The starting design is an antibody Fv directed at Ragulator complex protein LAMTOR5. All structures and binding outcomes described here come from prediction, not measurement.

Target: MEATLEQHLEDTMKNPSIVGVLCTDSQGLNLGCRGTLSDEHAGVISVLAQQAAKLTSDPTDTPVVCLESDNGNIMIQKHDGITVAVHKMAS

Starting design: VH: QVQLVQSGAEVKKPGSSVKVSCKASGYSITGISVSWVRQAPGQGLEWIGGILIFFDSLNYNAKFQGRVTITVDKSTTTAYMELSSLRSEDTAVYFCAREIYYGKHLAMDVWGQGTTVTVSS VL: DIQMTQSPSSLSASVGDRVTITCKASQSISNYLAWYQQKPGKAPKFLIYAASNLASGVPDRFSGSGSGTDFTLTISSLQPEDFATYFCQQDYSTPFTFGQGTKLEIK

Backbone model:
């Protein structure tokens, strides 16, 4: 058995459209990653989520940051104690 | 301040289904991740299953053998747990609890008030 | 499934006493252990995560320790409001499982 977060990362990667996943804490520390997203992305992903949250006046309204490019979409969302990034490509 | 408010007590006959609601009170509509836990009279706590919305991850305790369905309506910030083919041993208080990561650790930091489900013939 | 075993099942103590409750996992769970307090007729209350970290608002008389299979919750100076049942819970893997509970009665 693996720890719960690692299991969730593996389950996420079972979706064939998902080519990368990464989780960070509130300080940008990499909590775990798979595929196209790696340790070097953790800080940038955390900062993007934190800055996007400043665009709303409601601290409970956490926006989804979507980075669309020729390499698919990277979707980033901050949830209280964790920030999650998912890299999806068209199948 | 997040609060979880559950639907009211239910009395059900064996073989029927129950659907318990758990509404998040507050302004967050995107952050609800929920576990369901039950407690039979005089007994301990039993995890039924949970949904982690940000992973689109749904996990059930195999003990419930496909009898349970957990769903979320994000527009109303309400989670649901439906338990079918009820038996007398399903008589319990059913709690919803918000799941949140503290680092790599999951914790149930906010709990609903509980919903008493009584299954009797 | 990971079984969690608490001891004792119940205990009685006086205000001011030091109380220790233990929890044993059927396999190593590292520090993936939480503690909850439940008063009669109420929902559980989150006390400790990662075996030793206090949840927000929990008095510092509560402490947790342990790693691997053996874990301890300690109340350093028992207060009247600490009358409750205490549960450990592993968050290492699904299904998440709880200890059977330890009922703490104040003399």
């Amino acid at each position: 058995m693996e720890a719960t977060l690692e299991q969730h990362l593996e389950d996420t990667m079972k979706n064939p459209s998902i080519v990368g996943v990464l989780c960070t804490d509130s300080q940008g520390l990499n909590l775990g990653c798979r595929g196209t997203l790696s340790d070097e992305h953790a800080g940038v992903i955390s900062v993007l989520a934190q800055q996007a949250a400043k665009l709303t006046s409601d601290p409970t309204d956490t926006p989804v940051v979507c980075l669309e490019s020729d390499n698919g979409n990277i979707m980033i969302q901050k949830h209280d104690g964790i920030t999650v990034a998912v890299h999806k490509m068209a199948s | 301040q997040v609060q979880l408010v559950q639907s009211g007590a239910e009395v059900k006959k064996p073989g029927s289904s129950v659907k318990v609601s758990c509404k998040a009170s507050g302004y967050s509509i995107t952050g609800i991740s929920v576990s369901w836990v039950r407690q039979a009279p005089g007994q301990g706590l039993e995890w039924i299953g949970g949904i982690l919305i940000f992973f689109d991850s749904l996990n059930y305790n195999a003990k419930f053998q496909g009898r349970v369905t957990i769903t979320v309506d994000k527009s109303t910030t309400t989670a649901y747990m439906e338990l079918s083919s009820l038996r007398s041993e399903d008589t319990a208080v059913y709690f919803c609890a918000r799941e949140i990561y503290y680092g790599k650790h999951l914790a149930m930091d906010v709990w609903g008030q509980g919903t008493t489900v009584t299954v009797s013939s | 499934d990971i079984q969690m075993t608490q001891s004792p099942s119940s205990l009685s103590a006086s205000v001011g006493d030091r109380v220790t409750i233990t929890c044993k996992a059927s396999q190593s769970i590292s520090n993936y252990l939480a503690w909850y307090q439940q008063k009669p007729g109420k929902a559980p209350k989150f006390l400790i995560y990662a075996a030793s970290n206090l949840a927000s608002g929990v008095p510092d008389r509560f402490s947790g320790s342990g790693s691997g299979t053996d874990f301890t919750l300690t109340i350093s100076s028992l207060q009247p409001e600490d009358f409750a049942t205490y549960f450990c819970q592993q968050d290492y893997s699904t299904p998440f499982t709880f200890g059977q509970g330890t009922k703490l009665e104040i003399k």

Binder residues are marked HC (heavy chain) or LC (light chain), and unmarked residues are the target's. Numbering is sequential along each chain.

HC F55 lies against helical L5, H8 and L9 and strand residues C23 and V84, while HC Y101 and HC K104 also meet L5. HC F54 rests on H79 and V84, and HC R98 forms a salt bridge with D80. The light chain holds the target's N-terminus at M1, A3 and T4. This design is the first baseline.

## Mutant 1

HC T30->E / LC F96->M replaces a hydrogen bond partner of Q77 and a ring against T4. Computed binding goes down. The glutamate only grazes Q77 and H79, and the methionine finds no lasting partner, so either loss could be responsible.

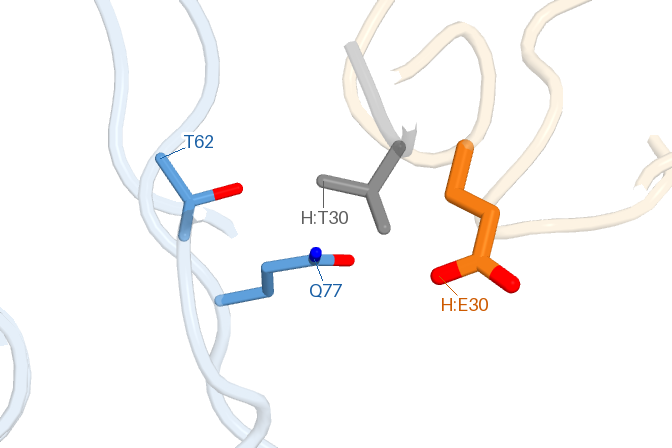
HC T30->E near T62 and Q77, with the old side chain gray, the new one orange and target residues blue. The close-ups each come from a single predicted structure, whose polar contacts are dashed; some don't hold up in repeat predictions, and the text doesn't count them.

## Mutant 2

HC I53->T / HC I100->E changes two isoleucines, the first without a stable contact and the second against D80. The pair is predicted to be beneficial and becomes the baseline. The glutamate hydrogen bonds to the D80 backbone, which may outweigh the closeness of two negative charges, though the threonine could contribute indirectly.

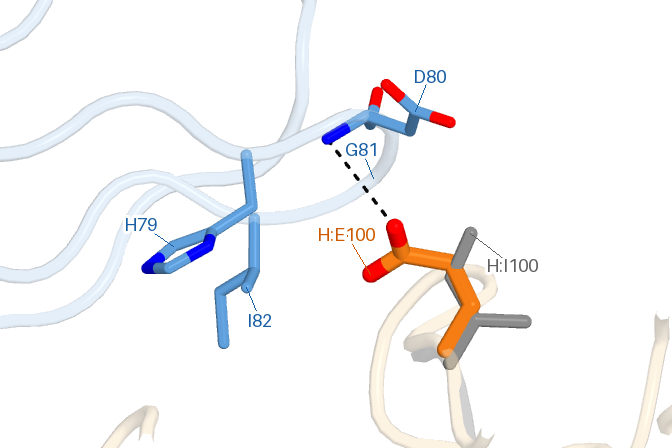
HC I100->E beside D80 and G81.

## Mutant 3

HC F54->A / HC K104->W alters a ring on H79 and I82 and a lysine along L5 and L31. The calculation strongly disfavors it, and no reliable binding mode emerges. Lost aromatic surface, added bulk near L31, or both may be to blame.

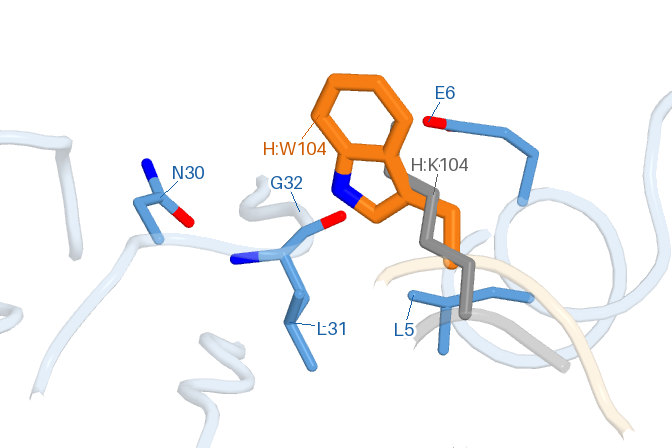
HC K104->W near L5, E6 and L31.

## Mutant 4

HC E100->K / HC Y101->Q reverses the charge beside D80 and replaces a tyrosine that touches L5 and I82 and hydrogen bonds to H8. Computed binding falls sharply, leaving the complex poorly defined. Lysine should complement D80, so the missing ring is a plausible cause, but it is not tested alone.

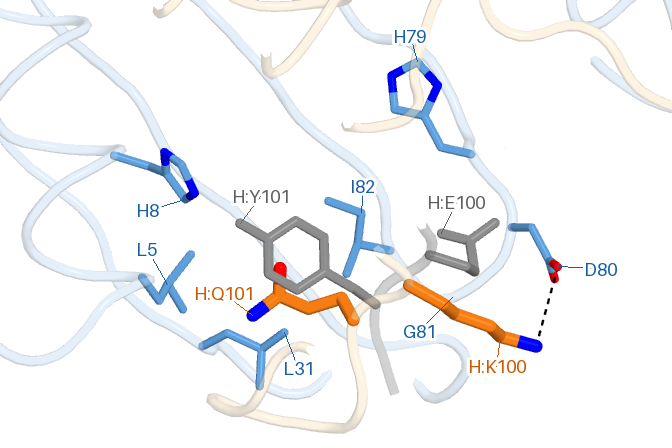
HC E100->K / HC Y101->Q among L5, H8, D80 and I82.

## Mutant 5

HC S28->G / HC K104->Y changes a serine that grazes Q77 and the lysine on L5 and L31. It is predicted to weaken binding greatly. The tyrosine keeps only L31, HC F55 also leaves L5, and HC R98 loses its salt bridge. New contacts with T12 and Q77 apparently cannot compensate.

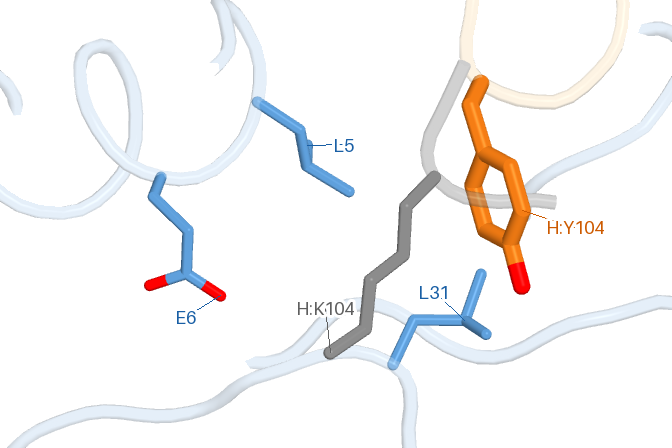
HC K104->Y with L5, E6 and L31.

## Mutant 6

HC F55->Y / HC Y101->Q changes both rings that meet L5 and H8. The predicted effect is severely deleterious, and the binder cannot be placed reliably. Adding a hydroxyl and trading a ring for an amide probably suits this largely nonpolar patch poorly.

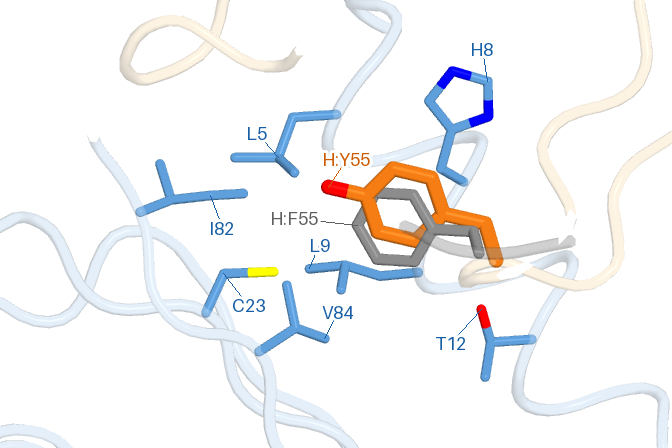
HC F55->Y among L5, H8, L9, C23 and V84.

## Mutant 7

HC Y101->W / HC G103->A enlarges the tyrosine at L5, H8 and I82 and a glycine that skims L31. Computed binding drops. The tryptophan reaches H79 as well and the alanine bonds to D80 backbone to backbone, but the binder shifts and HC T30 loses its bond to Q77. The extra volume may force a poorer fit.

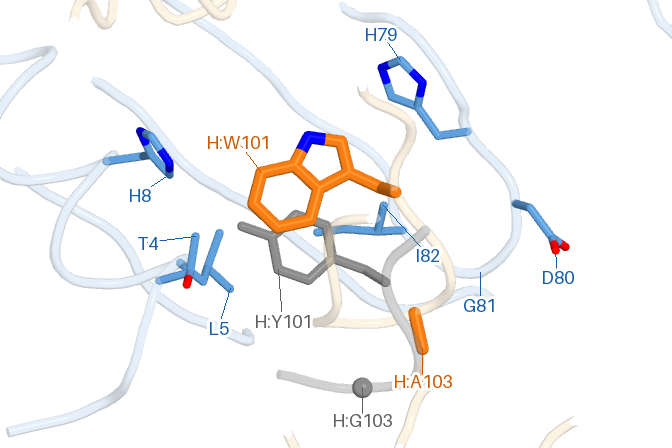
HC Y101->W / HC G103->A near L5, H8, H79 and D80.

## Mutant 8

HC F54->A / HC E100->I removes the ring on H79 and I82 and the glutamate bonded to D80. The result is predicted to be neutral, and the baseline stays. The alanine still touches H79, and the isoleucine covers D80 and G81. New hydrogen bonds to D80 and T60 may offset lost polar contacts, including the HC R98 salt bridge. This tolerance casts suspicion on the tryptophan in mutant 3.

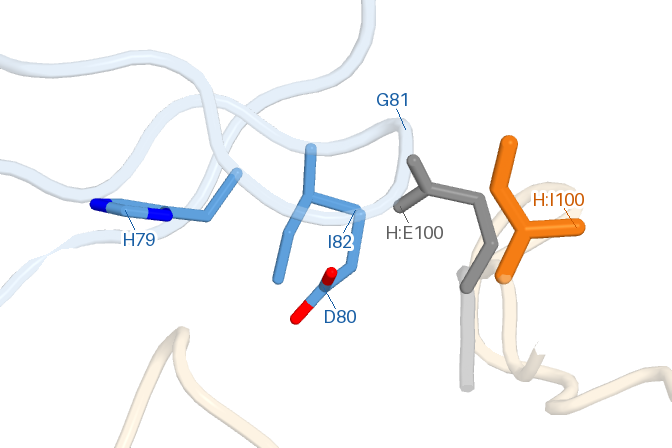
HC E100->I beside D80 and G81.

## Mutant 9

HC N59->S / HC L106->N changes two residues that brush H8, the leucine also brushing T4. The calculation disfavors the pair. Neither replacement gains a firm contact, and HC E100 loses its hold on D80, suggesting an indirect effect on the CDR-H3 loop.

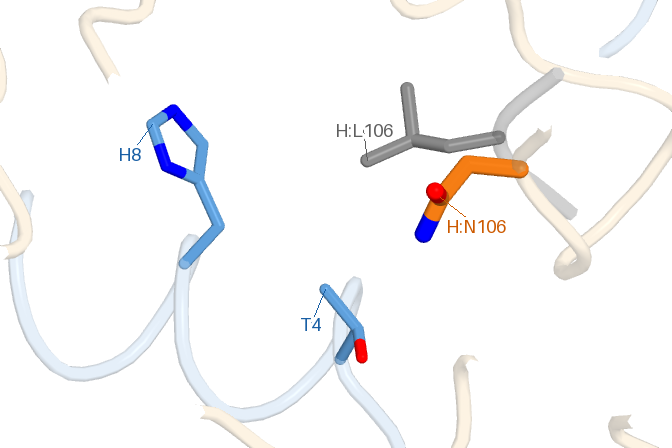
HC L106->N near T4 and H8.

## Mutant 10

HC I29->S / HC S57->K replaces an isoleucine marginally touching V64 and Q77 and a serine marginally touching H8. Computed binding goes up, and both mutations enter the baseline. The lysine lies along H8 and forms a salt bridge with D11. That is the likelier source of the gain, since the new serine only skims T60 and D61.

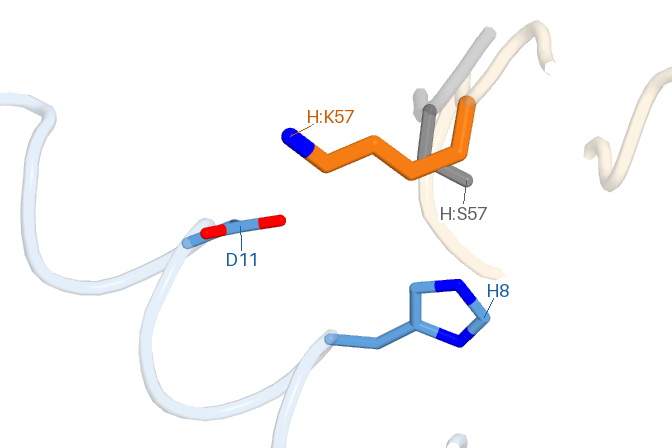
HC S57->K with H8 and D11.

## Mutant 11

HC S28->G / HC K104->W removes a serine now bonded to the T60 backbone and the lysine on L5 and L31. A large loss of binding is predicted. The tryptophan touches L31 and bonds to its backbone but, like tyrosine earlier, gives up L5. A slender, flexible chain seems better able to reach both leucines.

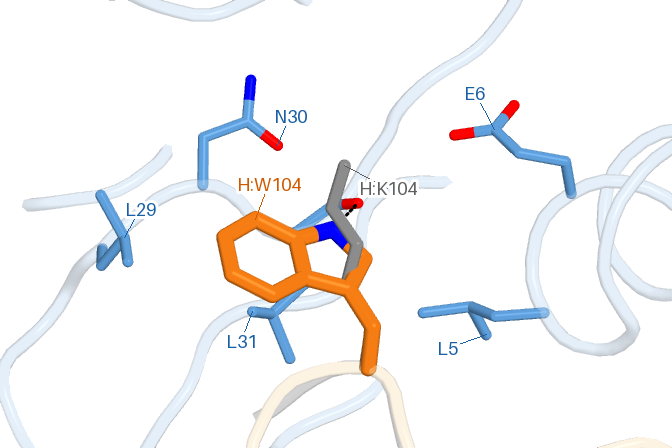
HC K104->W beside L5, E6 and L31.

## Mutant 12

HC S28->G / LC Y92->N pairs the same serine mutation with replacement of a tyrosine that touches A3 and bonds to the M1 and T4 backbones. The calculation favors it, making this the baseline. The glycine makes only glancing contacts. LC N92 and LC T94 form backbone hydrogen bonds with A3 and M1 respectively, while LC Y32 moves to T4 and LC F96 to A3. This rearranged grip plausibly explains the gain.

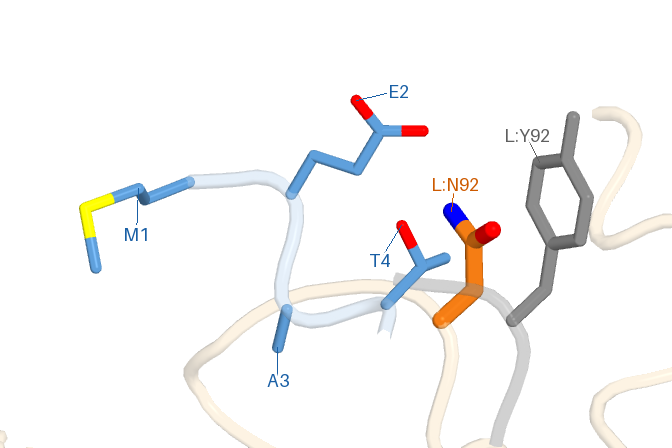
LC Y92->N along M1, E2, A3 and T4.

## Mutant 13

HC S29->F / HC L52->I alters a serine grazing T60 and a leucine against H8. Computed binding goes down steeply. The phenylalanine reaches T62 and the isoleucine retains H8, but HC F54 loses I82, HC F55 loses C23 and HC E100 loses its bond to D80. Either mutation might displace the surrounding loops.

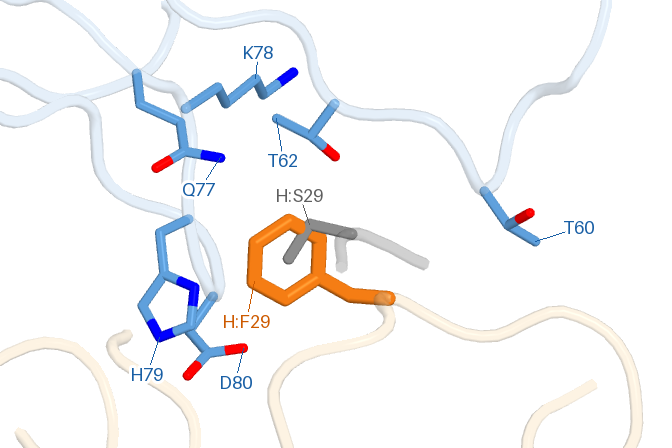
HC S29->F near T60, T62 and Q77.

## Mutant 14

HC F55->Y / HC Y101->L changes the ring on L5, H8 and C23 and the ring on L5 and I82. It is strongly disfavored by the calculation, with no dependable arrangement of the complex. Leucine is nonpolar, so either ring shape matters at HC 101 or the hydroxyl at HC 55 is costly in itself.

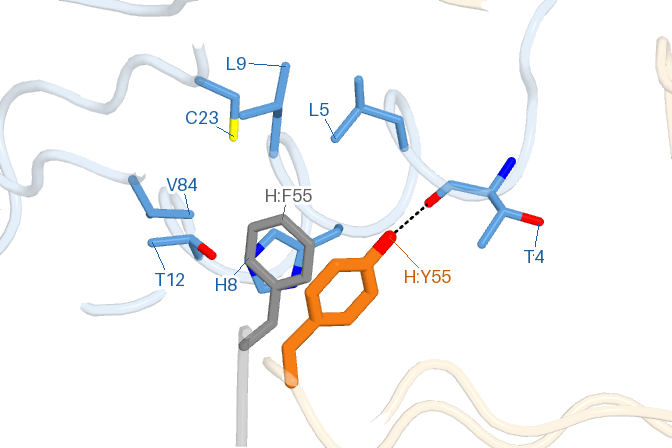
HC F55->Y near L5, H8 and C23.

## Mutant 15

HC Y101->P / LC F96->L replaces the tyrosine on L5 and I82 and the phenylalanine on A3. Binding is predicted to weaken drastically. The binder's position is too uncertain to read contacts from, but proline may distort CDR-H3 as well as remove its aromatic contact.

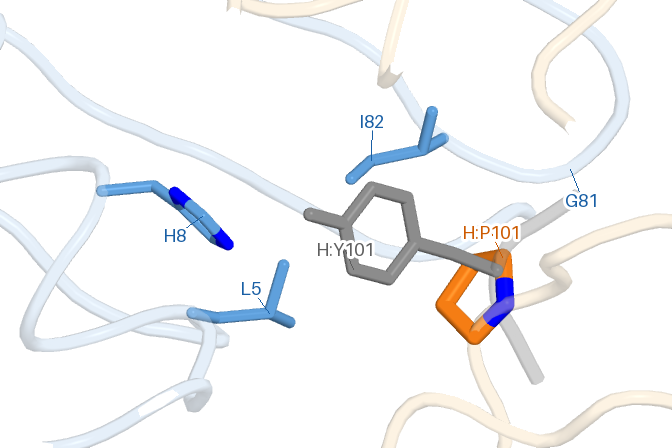
HC Y101->P near L5, H8 and I82.

## Mutant 16

HC K57->S / LC N92->Y returns the salt bridge partner of D11 and the backbone partner of A3 to their starting identities. Computed binding falls far below the baseline. The serine hydrogen bonds to D11, the binder shifts, and the light chain largely resumes its earlier contacts. Losing the charge pair and the newer grip together probably accounts for the fall.

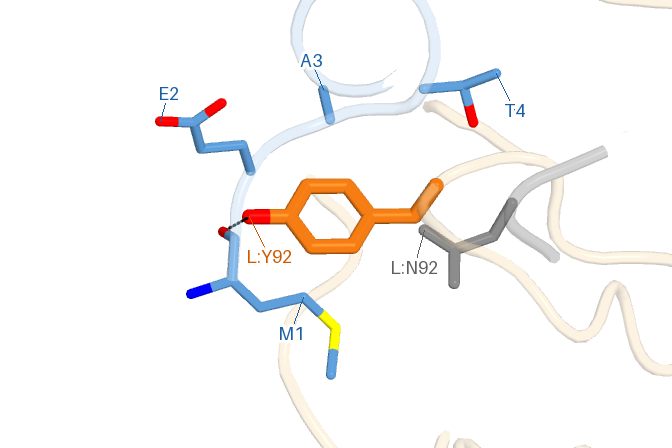
LC N92->Y along M1, E2, A3 and T4.

## Mutant 17

HC S29->I / HC K104->Y changes the serine near T60 and the lysine on L5 and L31, which now also pairs with E6. The mutant is predicted to be highly deleterious. The isoleucine merely skims D61, and the tyrosine holds only L31, so the loss of L5 and E6 is the likely cause.

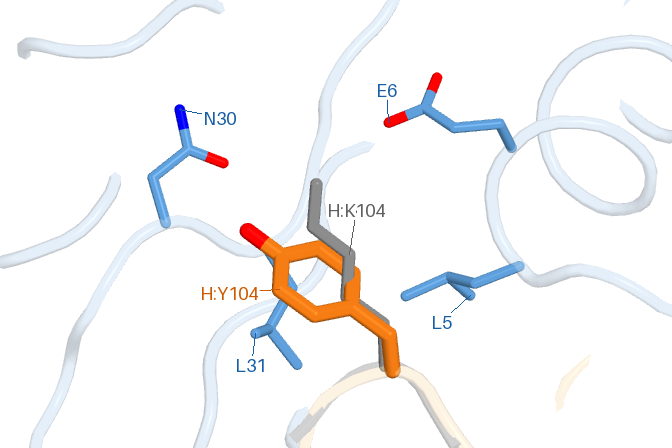
HC K104->Y near L5, E6 and L31.

## Mutant 18

HC F54->T / HC F55->H replaces adjacent rings, one on H79 and I82, the other on L5, H8 and C23. Computed binding plunges, and no trustworthy placement is found. Smaller, more polar side chains presumably cover this hydrophobic surface poorly.

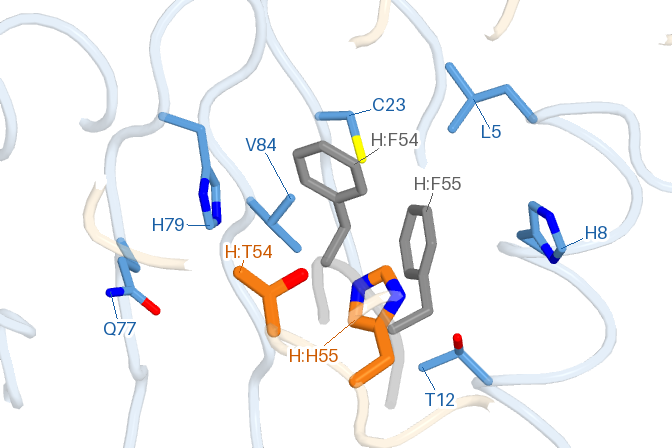
HC F54->T / HC F55->H laid onto the baseline pose, near L5, H8, C23 and H79.

## The resulting design

The best design is mutant 12: VH: QVQLVQSGAEVKKPGSSVKVSCKASGYGSTGISVSWVRQAPGQGLEWIGGILTFFDKLNYNAKFQGRVTITVDKSTTTAYMELSSLRSEDTAVYFCAREEYYGKHLAMDVWGQGTTVTVSS VL: DIQMTQSPSSLSASVGDRVTITCKASQSISNYLAWYQQKPGKAPKFLIYAASNLASGVPDRFSGSGSGTDFTLTISSLQPEDFATYFCQQDNSTPFTFGQGTKLEIK

It carries HC S28->G / HC I29->S / HC I53->T / HC S57->K / HC I100->E / LC Y92->N. It is predicted to bind far better than the start, with a confidently modelled interface.

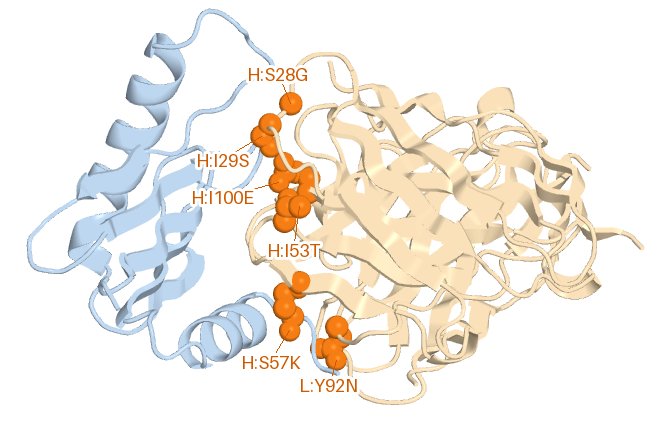
The final complex, with the target pale blue, the binder pale orange and side chains that differ from the start as orange spheres.

Because mutations come in pairs, preferences at single positions are inferences. The predictions favor an aromatic core around L5, made of HC F55 and HC Y101, flanked by two lysines: HC K57 for H8 and D11, and HC K104 for L5, L31 and E6. They also favor backbone hydrogen bonds from LC N92 and LC T94 to the N-terminus. HC R98 and HC E100 engage the D80 loop, which seems more forgiving, since alanine at HC 54 with isoleucine at HC 100 is computed to be neutral.

The predictions argue against large rings at HC 104, more polar rings at HC 55, and replacing HC Y101. Every mutant containing such a change is disfavored, even when it gains contacts elsewhere.